# Designing a minibinder for a DUF4375 domain-containing protein

The target is a DUF4375 domain-containing protein from Candidatus Woesearchaeota.

Target sequence: MCEKIHLIEGADINLEYQVDLLLVYSGEKPVCSESICTGEIHYAKYIAKIKLLEDLMDTLGLFYSFYGHLKYSDPKKDGVGVSLYWGANLVFGKAESAVERFLGAGDFEQTGLVLGYPKTATEAFVNKRKSKDRPYDGSPLDYFYYFGFSEEFFEDEMKVCQRWHDTVKRLSPKIYKEIEVIISQSQ

Starting binder: MSEDLEFVVEMALRLYGQEVYDKLKKLFAEYLKEIEEAGDDEEKRLEIFKKYLELMFEVIEEHEKERQ

Every structure and outcome here is computed, with no measured affinity behind it.

## M to Y at position 11, L to V at 46, K to A at 50, E to D at 64

This mutant comes out far behind the start in the prediction, with no reliable placement on the target. Originally, M11 in the binder's first helix nestles among target I50, F66, L70 and A88, while K50 in its third helix forms a salt bridge with target D74. Tyrosine may crowd the first site and alanine cannot make that bridge, but the substitutions cannot be judged separately.

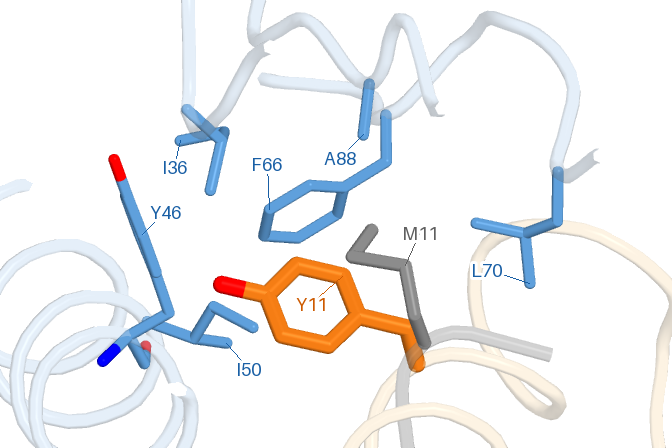
M to Y at position 11, laid onto the earlier pose near target I50, F66, L70 and A88, with the old side chain gray, the new one orange and target residues blue. Throughout, dashed lines are the polar contacts of just the one model drawn; only those that persist from model to model count as bonds in the text.

## L to K at position 46, K to L at 50, L to I at 53, E to P at 54

The prediction puts this mutant about level with the start, which remains the working design. All these substitutions sit in the third helix. Binder L50 trades the salt bridge for nonpolar contact with target P75 and V82, and I53 keeps target Y72 and L84 but loses V82. The bridge appears dispensable.

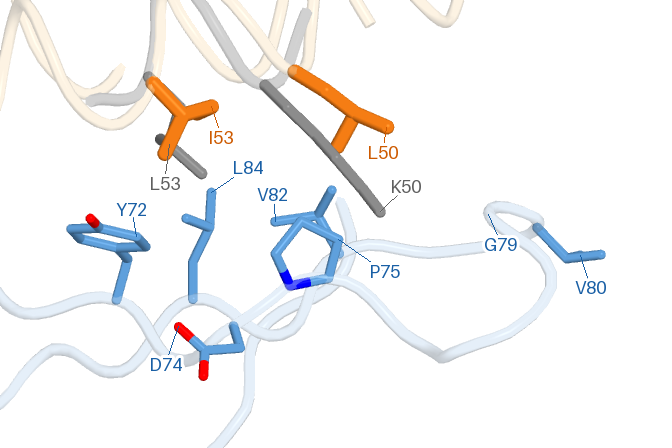
K to L at position 50 and L to I at 53, near target Y72, D74, P75, V82 and L84.

## E to F at position 10, F to W at 49

The pair comes out ahead in the prediction and becomes the working design. Binder E10 had no lasting contact, whereas F10 lies against target I47, I50 and K51. In the third helix, W49 keeps target V82 and also reaches G79. Burying more nonpolar surface plausibly helps, though either ring could be responsible.

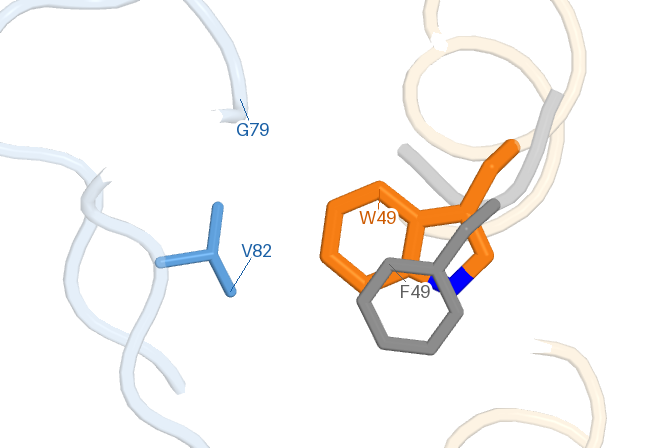
F to W at position 49, beside target G79 and V82.

## V to I at position 8, K to A at 50

Here the mutant falls far behind in the prediction. Binder I8 touches target L70 and L84, just as valine did. A50, however, gives up the bridge to target D74 and the contacts with K77 and D78. Unlike leucine, alanine offers nothing in exchange, which may explain the drop, although extra bulk at position 8 could also matter.

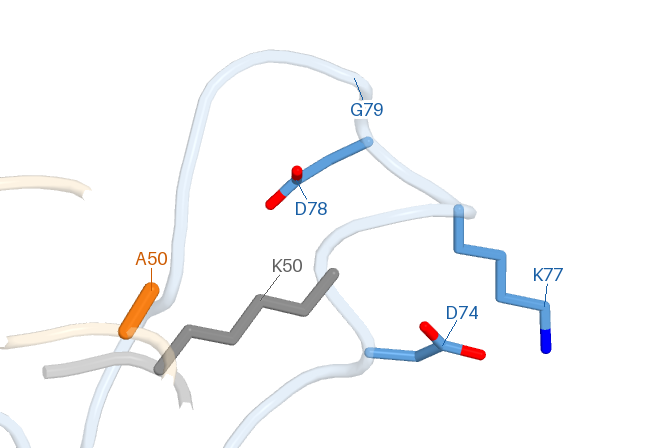
K to A at position 50, near target D74, K77 and D78.

## D to E at position 4, K to A at 26, L to Y at 46, K to L at 50

This combination moves ahead in the prediction, and the whole set is carried forward. Binder E4 still rests on target Y43 but loses aspartate's hydrogen bond, and position 26, in the second helix, stays off the interface. Binder Y46 and L50 only graze target P75 and V82. Meanwhile, binder E3 gains target Y43, and F7 and M11 gain target Y46, so a better-seated first helix may be the benefit.

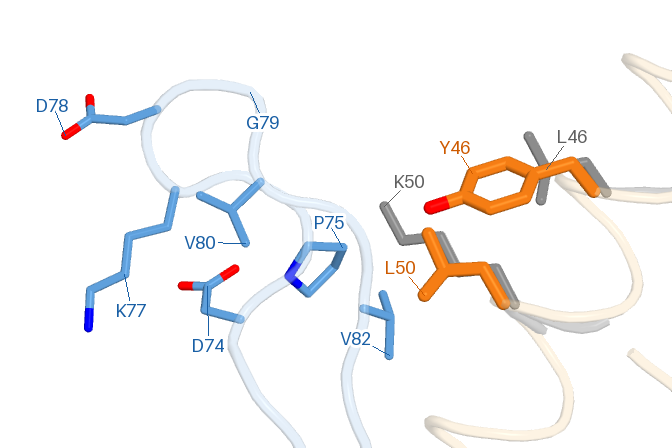
K to L at position 50 and L to Y at 46, near target D74, P75 and V82.

## E to F at position 3, F to Q at 57

The result lands far behind the working design in the prediction, without a dependable pose. Binder E3 had touched target Y43, while F57, in the third helix, covered the target's strand residues L70, K71, Y72 and L84. Polar glutamine seems a poor replacement on that largely nonpolar surface, though F3 may contribute.

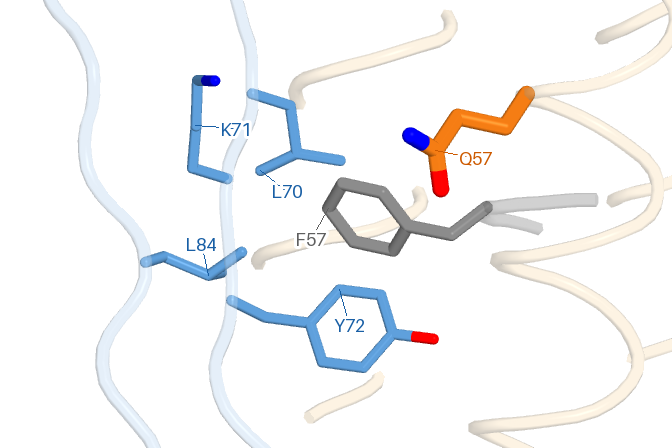
F to Q at position 57, near target L70, K71, Y72 and L84.

## R to K at position 14, F to T at 57

These substitutions leave the mutant far behind in the prediction. In the binder's first helix, K14 preserves arginine's salt bridge with target E54 and its contact with F66, but loses I50. Binder T57 reaches only target Y72. Both sites lose packing, which the retained charge apparently cannot offset.

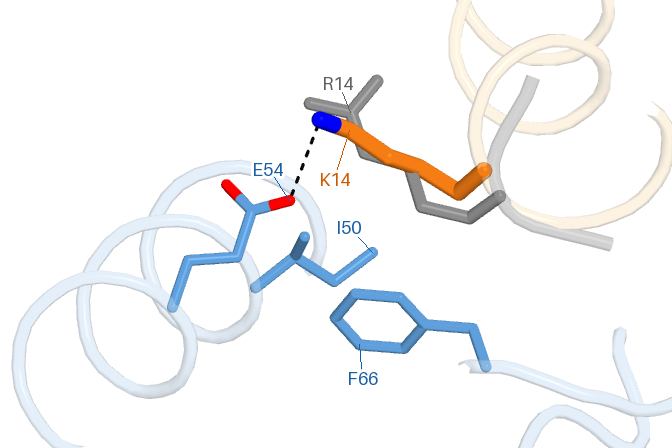
R to K at position 14, beside target I50, E54 and F66.

## E to S at position 4, F to M at 57

In the prediction, this mutant comes out far behind. Binder S4 still touches target Y43, but M57 holds only Y72, and the binder shifts, shedding first-helix contacts. Methionine is hydrophobic, so position 57 may also need phenylalanine's broad, flat shape.

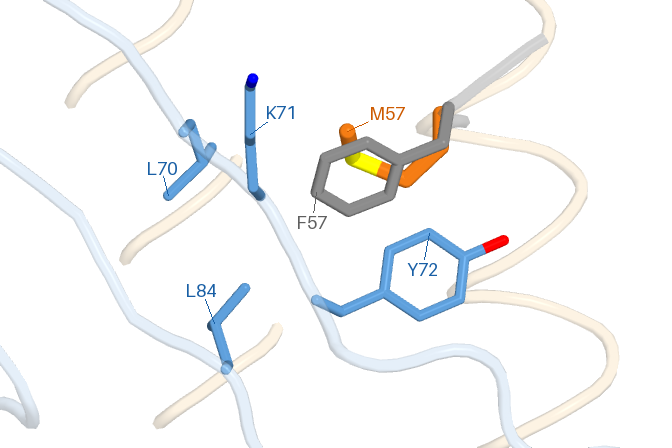
F to M at position 57, near target L70, K71, Y72 and L84.

## V to L at position 8, F to K at 10

The mutant drops far behind in the prediction and finds no convincing pose. Binder V8 had rested on target L84, and F10 on I47, I50 and K51. Leucine may fit badly in valine's space, or lysine may suit the neighbouring helix poorly.

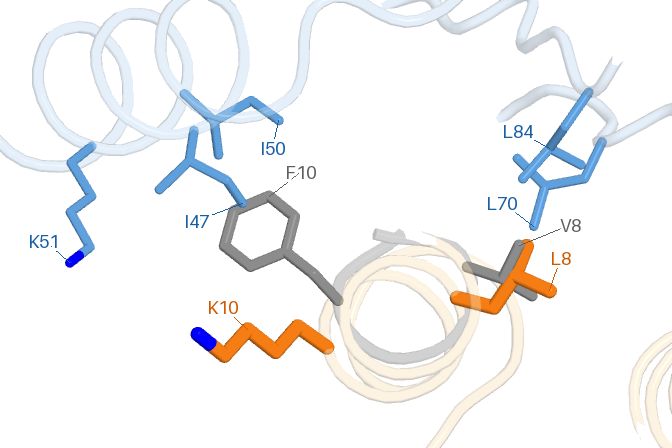
F to K at position 10 and V to L at 8, near target I47, I50, K51, L70 and L84.

## R to Y at position 14, I to M at 60

Far behind is where the prediction places this pair, and its pose is uncertain. Tyrosine cannot reproduce binder R14's salt bridge with target E54. Binder I60, in the third helix, only brushed target L70, making position 14 the likelier cause.

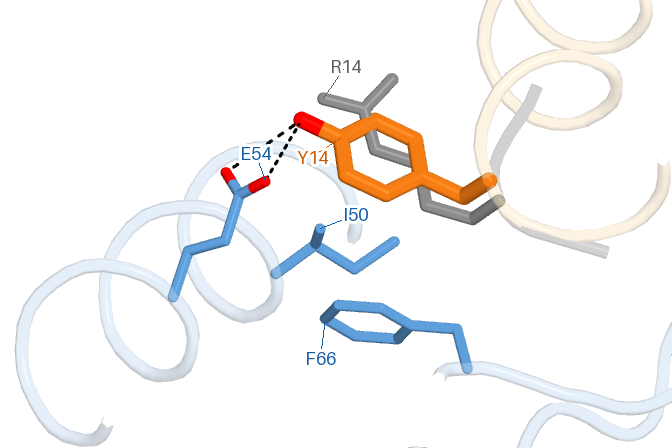
R to Y at position 14, near target I50, E54 and F66.

## F to E at position 10, L to I at 53

This mutant trails far behind in the prediction. Binder I53 keeps leucine's contact with target Y72, but E10 merely skims I47 and K51 and loses I50. A carboxylate is probably ill suited to covering those isoleucines.

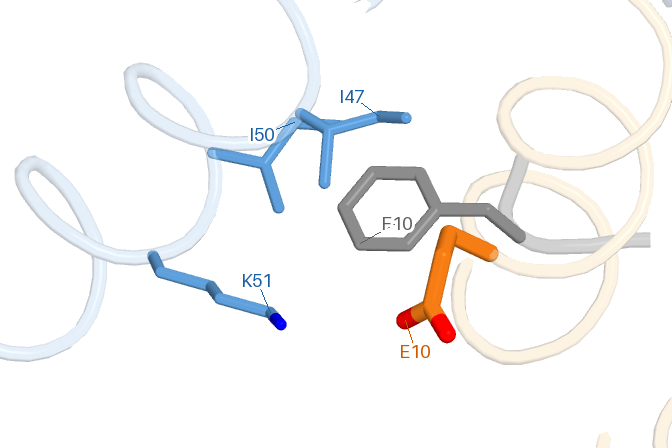
F to E at position 10, beside target I47, I50 and K51.

## F to K at position 10, Y to Q at 46

The prediction shows essentially no change, so the working design stays. Binder K10 still lies on target I47, perhaps using its long carbon chain, and Q46 loses only faint contacts with target P75 and V82. Position 10 can therefore do without a ring here, which casts suspicion on L8 in the earlier lysine mutant.

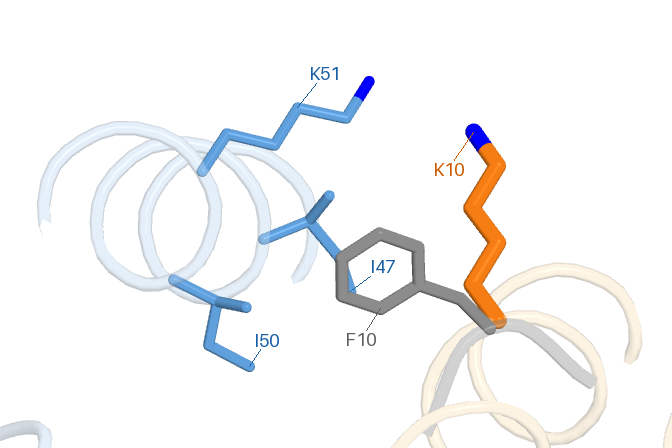
F to K at position 10, beside target I47, I50 and K51.

## R to M at position 14, F to Y at 57

Together these come out far behind in the prediction, with no trustworthy binding arrangement. Binder M14 lacks the charge to pair with target E54, and Y57 adds a hydroxyl where phenylalanine packed across the strands. Either could be the problem.

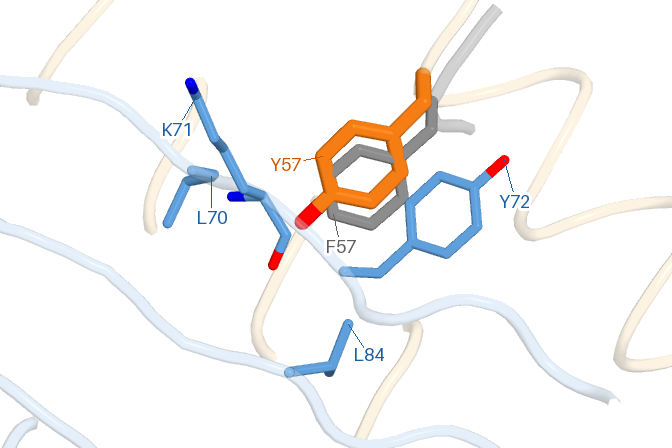
F to Y at position 57, near target L70, K71, Y72 and L84.

## S to D at position 2, V to I at 9

This mutant pulls ahead in the prediction and takes over as the working design. Neither first-helix position contacts the target steadily, before or after, and binder Y16 loses its packing against target L70. The contacts do not explain the gain, though aspartate near a helix's start and isoleucine within it could steady the binder.

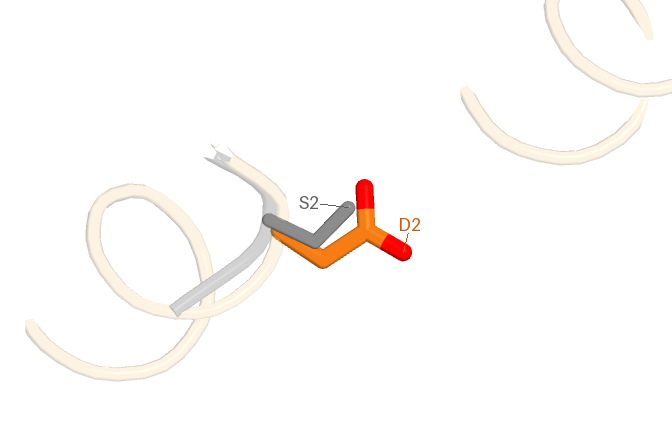
S to D at position 2, with no target residue close enough to draw.

## K to E at position 25, I to A at 35

The mutant holds about even in the prediction and is not kept. Both positions lie in the binder's second helix and stay clear of the target, which probably explains the tolerance.

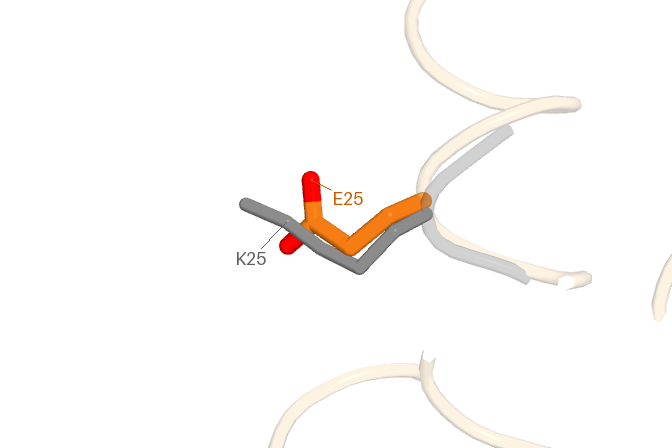
K to E at position 25, with no target residue close enough to draw.

## E to R at position 4, E to N at 54

This pair finishes far behind in the prediction. Binder R4 keeps target Y43, loses L84 and hydrogen-bonds to the backbone of V82. Binder N54 turns a faint contact with target Y72 into a hydrogen bond. Packing around target L70 rearranges, and binder M11 leaves target Y46. The contacts give no clear cause, but extra hydrogen bonds evidently guarantee nothing.

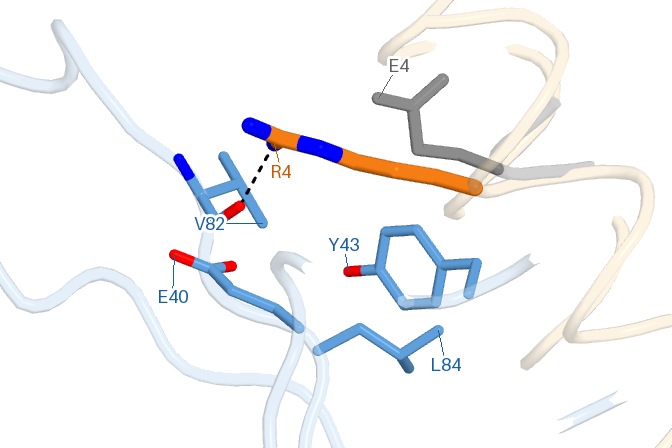
E to R at position 4, near target E40, Y43, V82 and L84.

## E to L at position 4, F to W at 7, R to F at 14, L to I at 53

The prediction leaves this mutant far behind, with no credible pose. Binder F7 had fitted among target Y43, Y46, I47 and W86, where tryptophan may be too large. F14 cannot form the bridge to target E54, and the effects of L4 and I53 cannot be separated out.

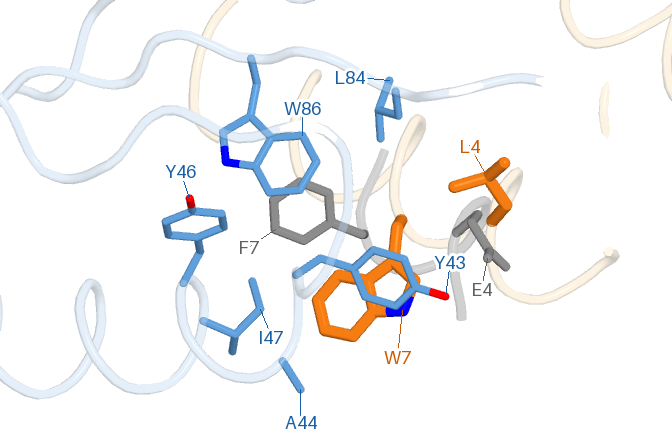
F to W at position 7 and E to L at 4, near target Y43, Y46, I47, L84 and W86.

## What the predictions favor

The best design is the working design that gained D2 and I9. It comes out far ahead of the start in the prediction, with a confidently modelled interface. It also carries E4, F10, A26, Y46, W49 and L50.

Final binder: MDEELEFVIFMALRLYGQEVYDKLKALFAEYLKEIEEAGDDEEKRYEIWLKYLELMFEVIEEHEKERQ

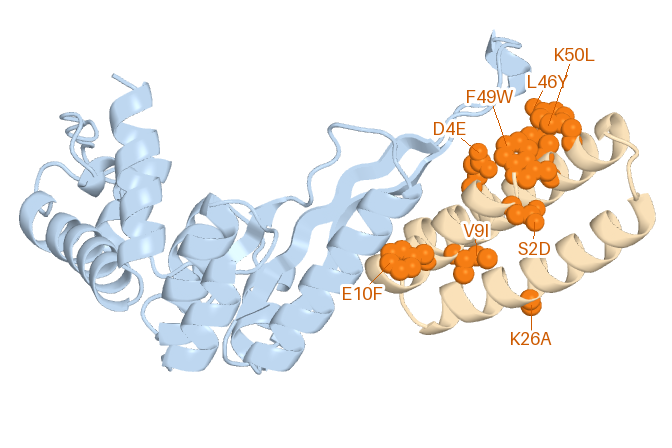
The final complex, with the target pale blue, the binder pale orange and side chains that differ from the start as orange spheres.

The predictions favor a largely nonpolar face built from the binder's first and third helices. In the first, F7, F10 and M11 cover the target helix from Y43 to K51, and compact V8 meets target L70 and L84. Binder L15 lies along target F66 to H69, and Y16 hydrogen-bonds to the backbone of L70. Arginine at 14 combines packing with a salt bridge to target E54.

In the third helix, the predictions favor phenylalanine at 57, across target L70, K71, Y72 and L84. Hydrophobic W49, L50 and L53 extend the interface over target V82, P75 and Y72.

Every mutant that replaces binder V8, R14 or F57 falls far behind, although always alongside other substitutions. With the same caveat, the predictions argue against larger aromatics at 7 and 11, glutamate at 10, alanine at 50 and arginine at 4.